Researcher: The target is a bacterial HEPN domain-containing protein, or possibly one domain of it.

Target sequence: MDDLSRQWAERAQYDLDTADAMFKAERHLYVLFCCQQAVEKALKAVIVKKTGELPPRIHNLLRLAETAGMQSSEEQIDLFTKLSAYYIQTCYPEEIMAAGAGTTPELAREALGRTERTVKWVLSILQ

Starting 65-residue minibinder: SDDEYTDRSLLRFLRALAEFSDGEDREAALAEMRRILDEAAANGDPADREIVRVLRRQLRFLARR

The predicted pose of the binder on its target:
Amino acid sequence: MDDLSRQWAERAQYDLDTADAMFKAERHLYVLFCCQQAVEKALKAVIVKKTGELPPRIHNLLRLAETAGMQSSEEQIDLFTKLSAYYIQTCYPEEIMAAGAGTTPELAREALGRTERTVKWVLSILQ
Amino acid sequence: SDDEYTDRSLLRFLRALAEFSDGEDREAALAEMRRILDEAAANGDPADREIVRVLRRQLRFLARR
């Protein structure tokens, strides 16, 4: 169980590394995609650590945070909501173009910074 | 043309990675992700080189199990 939790935490870190690379390449919608994935996997690492069971197969970050027992701040709730919305938009081809056009470098940089801090906070529970 | 976001290979890879599991089709999924990532690399925007490098590291991590 500790090994499975660590695997989820390592995958979360890989997603942060990918988000940074996406930002440097100016692929800002994909920065948000990777940020959502990083938070999701970090929360799943905590769920596995606390329950000893496989995490739920969902992408909703607020539901995962609740399941993990996190007391999320208003800022974190805002981030989870926005990241979940961007993730959903990438599931629909007709929305991808509009979402890409609306994703500015400033939005992506802000999301990346907030995500890095949030993942660090979530994973601190593991030690 | 590529005003299309991504040439699509990166999006296809990210979706495959998001759905990846250690189930019965694990090796087929890894092989498909390798093919997609090689396609993204061959399309060769220099700005994407670090993305491809990081994604290859993640793919090797998944394959180690």

What does the site look like?

Modeller: It is mostly helical, with some loops. The binder's first helix lies against target Y30 and the loop around T90, and its third against target R11, Y14 and T18. All structures and outcomes here are computed predictions, with no binding measured experimentally.

Researcher: What does the binder replacement L62->R do?

Modeller: The mutant is far inferior to the starting design by the score. Leucine rests against target R11, and arginine brings a second positive charge there, so repulsion may contribute.

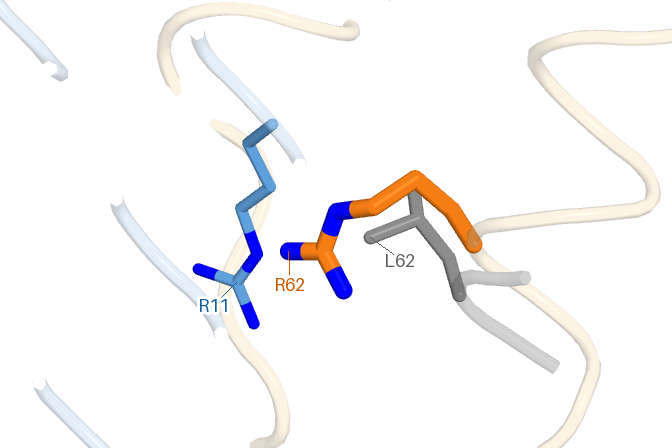
L62->R beside target R11, with the old side chain gray, the new one orange and target residues blue. Each close-up shows one of several predicted models, with close polar atoms joined by dashes; the text goes by what most predictions agree on, which may be fewer bonds.

Researcher: And F61->L, also in the third helix?

Modeller: By the score it falls far below the start. Phenylalanine covers target E10, R11 and Y14, while the mutant cannot be placed reliably. The broad ring probably supplies surface that leucine lacks.

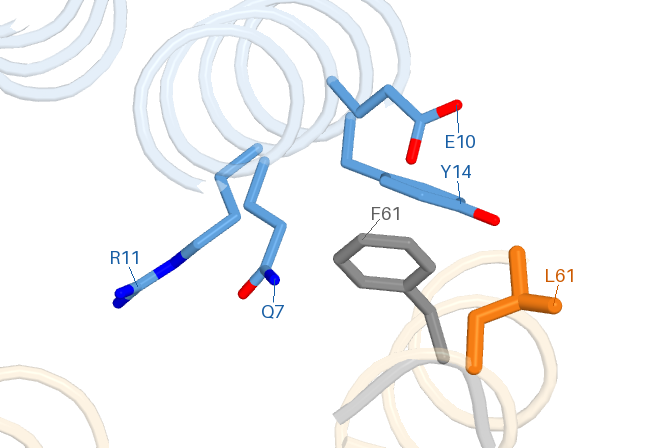
F61->L overlaid on the earlier pose, with target Q7, E10, R11 and Y14.

Researcher: What about T6->I, L14->F and I51->V together?

Modeller: That combination is greatly inferior. Position 6 only grazes target R27 either way. F14 adds target T18 to leucine's mostly hydrophobic neighbours, while V51 keeps target M22 but loses A21 and A25. No single replacement can be blamed.

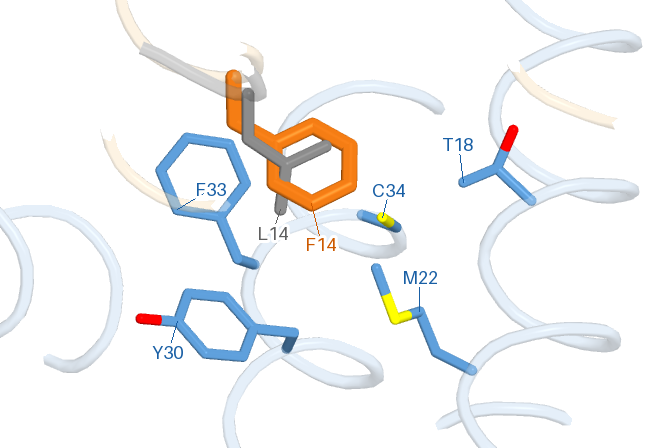
L14->F among target T18, M22, Y30, F33 and C34.

Researcher: How does E50->N fare?

Modeller: It is much inferior to the start, with no dependable pose. E50 only brushes target A21, so the contacts don't explain this.

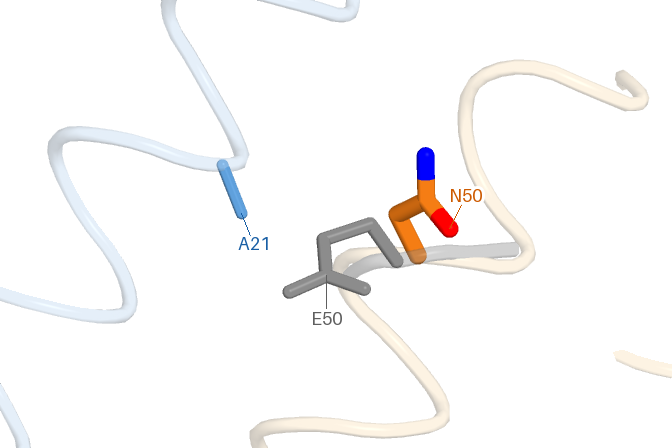
E50->N overlaid on the earlier pose, near target A21.

Researcher: And L11->K, in the first helix?

Modeller: The score puts it far behind the start. Leucine lies against target Y30, whereas lysine meets I96, and binder R15 loses its hydrogen bond to the target's T90 backbone. A long, charged side chain may suit these hydrophobic surroundings poorly.

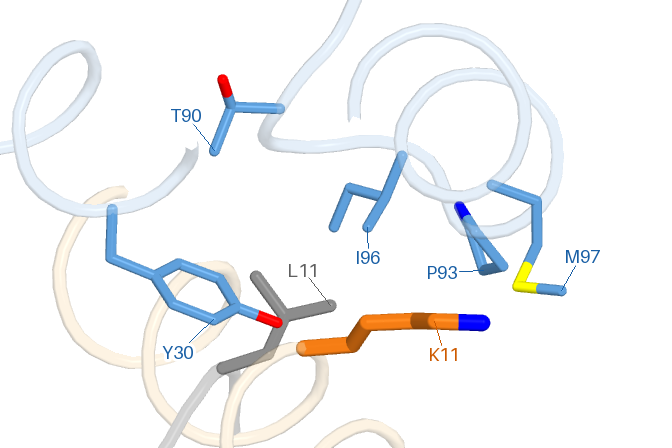
L11->K with target Y30, T90, P93, I96 and M97.

Researcher: What happens with R15->M?

Modeller: It is inferior by a wide margin, and its placement is uncertain. Arginine touches target C91 and hydrogen-bonds to the T90 backbone. Methionine's side chain cannot donate that bond, which probably matters.

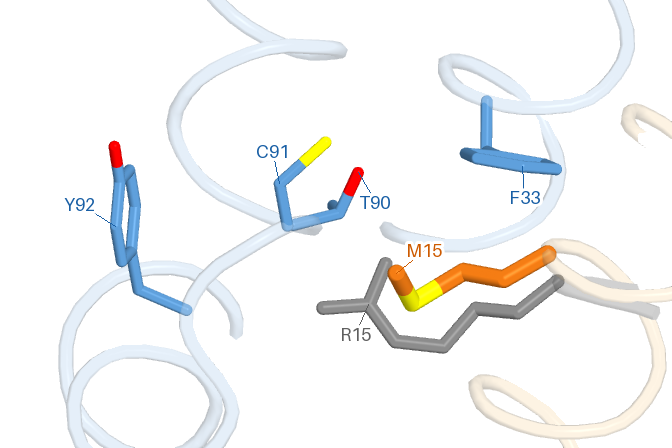
R15->M with target F33, T90, C91 and Y92.

Researcher: And S21->D?

Modeller: This mutant is superior by the score and becomes the best design so far. Serine has no lasting contact, but aspartate meets target W8 and forms a salt bridge with R11, plausibly anchoring this end of the first helix. Binder R15 trades its T90 hydrogen bond for others along the same target loop.

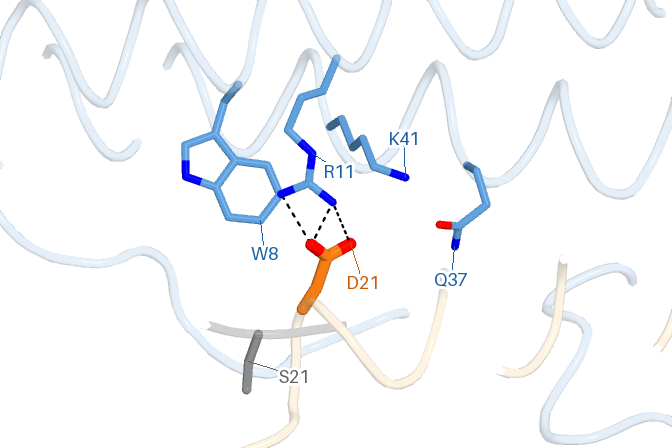
S21->D with target W8, R11, Q37 and K41, the old binder overlaid on the new pose.

Researcher: With D21 kept, what do L14->V, E50->R and I51->E do?

Modeller: The result is far inferior to the best design so far, with no trustworthy pose. Valine shortens the side chain facing target Y30 and C34, glutamate puts charge beside target A21 and M22, and the charge at binder position 50 reverses. Any of these could be responsible.

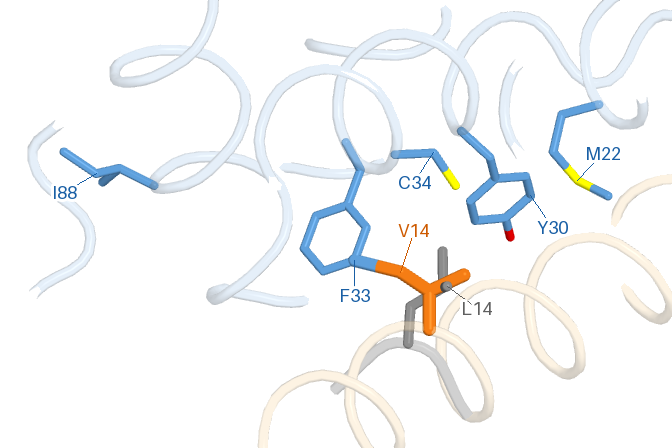
L14->V with target M22, Y30, F33, C34 and I88.

Researcher: And R15->L, D48->E and I51->N?

Modeller: By the score they are heavily inferior, and the binder's position is unresolved. Leucine cannot make arginine's side-chain bonds to the target loop, glutamate lengthens the partner of target R27, and asparagine makes a hydrophobic contact polar. Their effects cannot be separated.

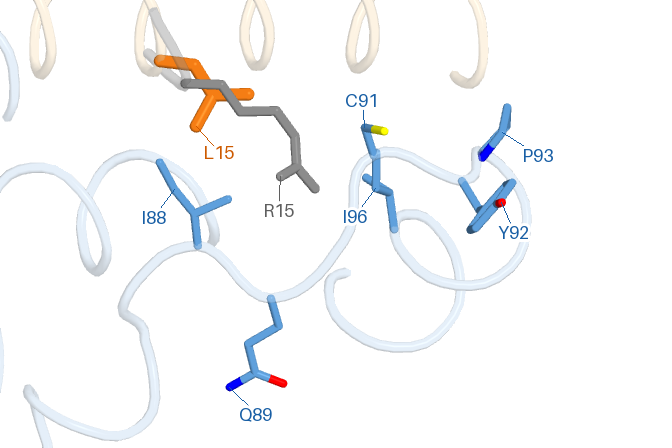
R15->L with target I88, Q89, C91, Y92, P93 and I96.

Researcher: What about L11->G?

Modeller: It is about level with the best design so far and is not kept. Leucine touches target Y30, I88 and I96, while glycine just skims Y30. Apparently this side chain is dispensable, although lysine is poorly tolerated.

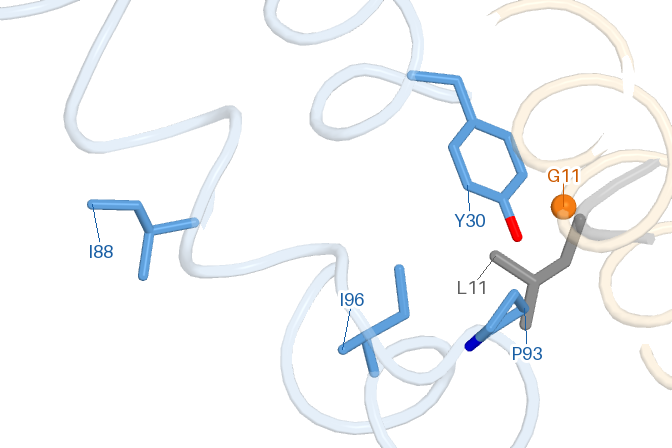
L11->G with target Y30, I88, P93 and I96.

Researcher: And L11->G combined with A18->Q and I51->V?

Modeller: The score rates this mutant superior, so all three carry forward in the best design so far. G11 makes a backbone hydrogen bond to target Y30. Where alanine touches only target Y87, glutamine also reaches Q37 and I88, hydrogen-bonding to the I88 backbone. V51 retains target A21 and M22, and binder D7 gains target L29 and M97. Glutamine's reach is a plausible contributor, but nothing isolates it.

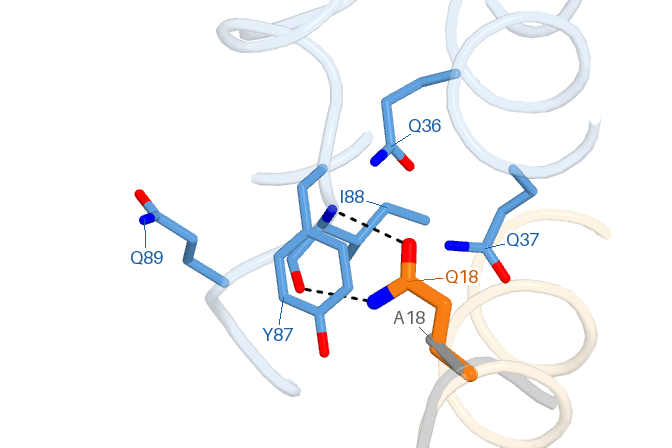
A18->Q with target Q36, Q37, Y87, I88 and Q89.

Researcher: From there, how does R8->L do?

Modeller: It is far inferior. Arginine lies along target P93 and M97 and pairs with E94, whereas leucine makes no persistent contact. Both length and charge probably count.

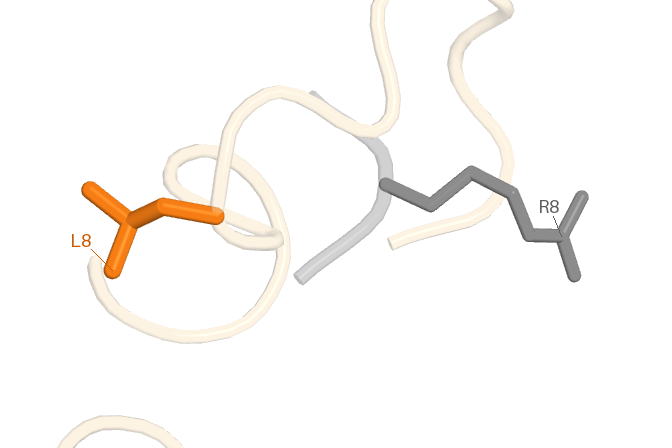
R8->L, with the old binder overlaid on the new pose and no target residue near enough to draw.

Researcher: What about D7->I, L10->Y and L62->R?

Modeller: The score is essentially unchanged, so the best design so far stands. I7 loses aspartate's salt bridge with target R27, and Y10 keeps leucine's neighbours, target M22 and Y30. R62 sits near positive target R11 and K41, yet binder E24 gains a salt bridge with target R57. The cost of R62 evidently depends on context or is offset here.

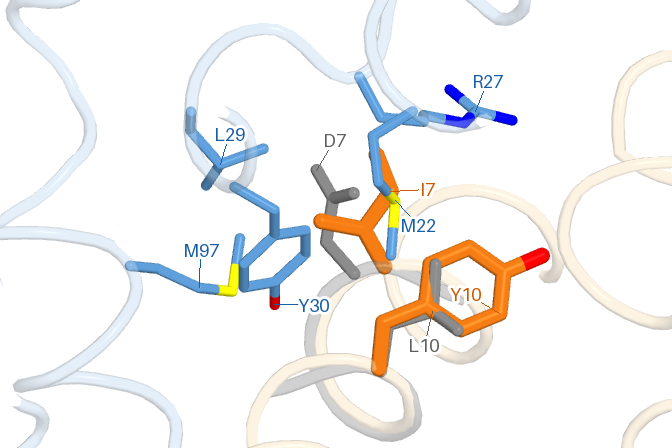
D7->I and L10->Y with target M22, R27, L29, Y30 and M97.

Researcher: And D21->F?

Modeller: That mutant is much inferior by the score and has no reliable pose. A bulky, neutral ring cannot replace the salt bridge to target R11, which supports a role for aspartate's charge.

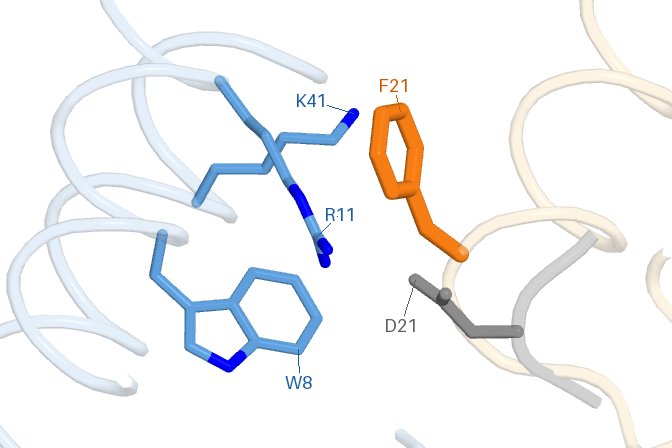
D21->F with target W8, R11 and K41.

Researcher: How do R15->S, D48->T and L55->G fare?

Modeller: Together they are inferior by a long way. Serine scarcely reaches the target loop that arginine bonds to, threonine loses the salt bridge with target R27, and glycine leaves target T18. Each loss could contribute.

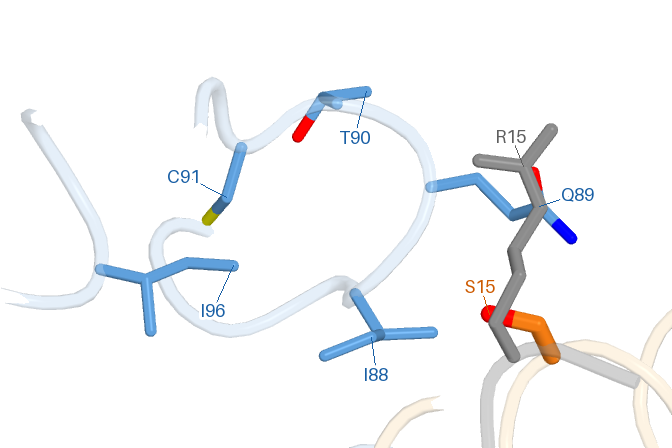
R15->S with target I88, Q89, T90, C91 and I96.

Researcher: And R8->K, R12->L and L55->A?

Modeller: By the score, this mutant is greatly inferior. Lysine keeps target P93 but loses M97 and the E94 salt bridge, despite its charge. L12 lets go of target P93, and A55 of T18. Shorter reach may be the shared problem.

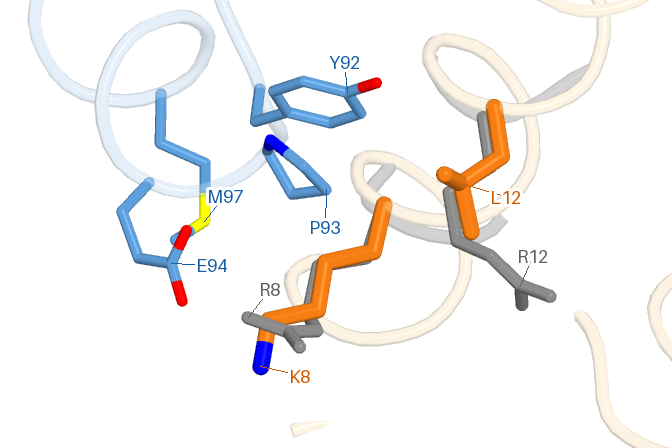
R8->K and R12->L with target Y92, P93, E94 and M97.

Researcher: What does L14->M do?

Modeller: It is far inferior to the best design so far. Leucine touches target Y30 and C34; methionine exchanges Y30 for F33, and binder R8 loses its salt bridge with target E94. Shape seems to matter beyond hydrophobicity.

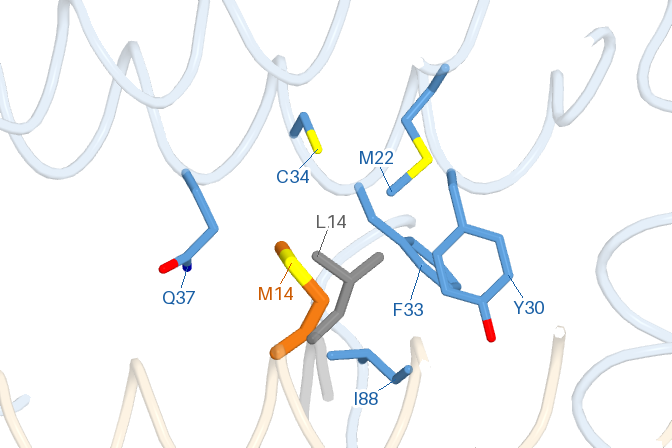
L14->M with target M22, Y30, F33, C34, Q37 and I88.

Researcher: And D48->N?

Modeller: The score shows it as inferior. The salt bridge with target R27 becomes a neutral hydrogen bond, and binder G11 loses its bond to target Y30. Since the shapes are similar, the missing charge is the likely cause.

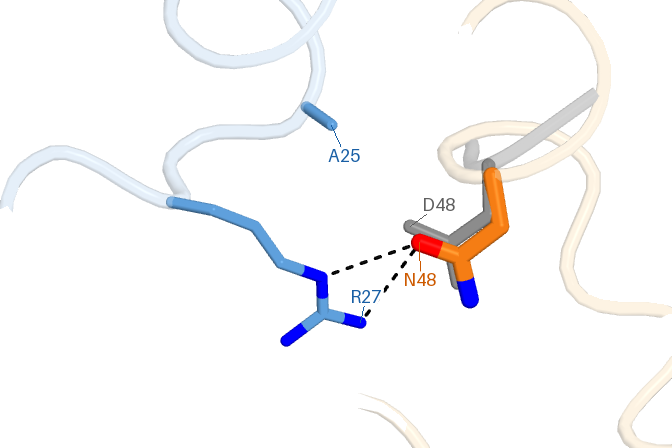
D48->N with target A25 and R27.

Researcher: Which design is best overall?

Modeller: The one carrying L11->G, A18->Q, S21->D and I51->V. It is superior to the start by the score, and its predicted interface is confident.

Final sequence: SDDEYTDRSLGRFLRALQEFDDGEDREAALAEMRRILDEAAANGDPADREVVRVLRRQLRFLARR

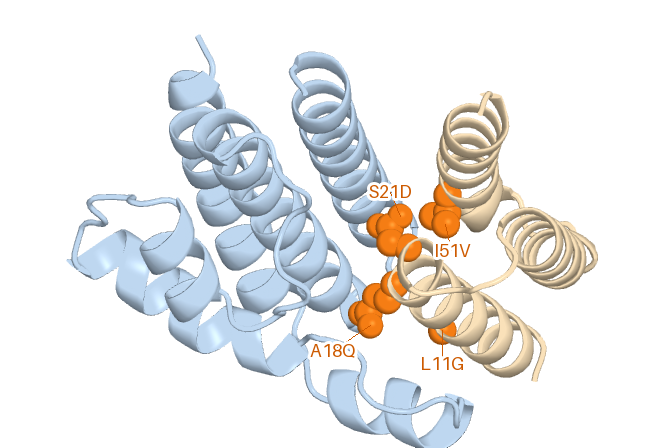
The final complex, target pale blue and binder pale orange, with side chains that differ from the start as orange spheres.

Researcher: What does this target want from a binder?

Modeller: The predictions favor aspartates at binder positions 21 and 48, facing target R11 and R27, and arginines at 8 and 15, reaching target E94 and the backbone around T90. They also favor leucine at 14 against target Y30 and C34, and phenylalanine at 61 across target R11 and Y14. Q18 and V51 are supported only in combination with G11.

They disfavor removing those charges, reshaping the hydrophobic side chains at 14 and 61, lysine at 11 and, for unclear reasons, asparagine at 50. Arginine at 62, beside target R11, is a risk that appears to depend on the rest of the design.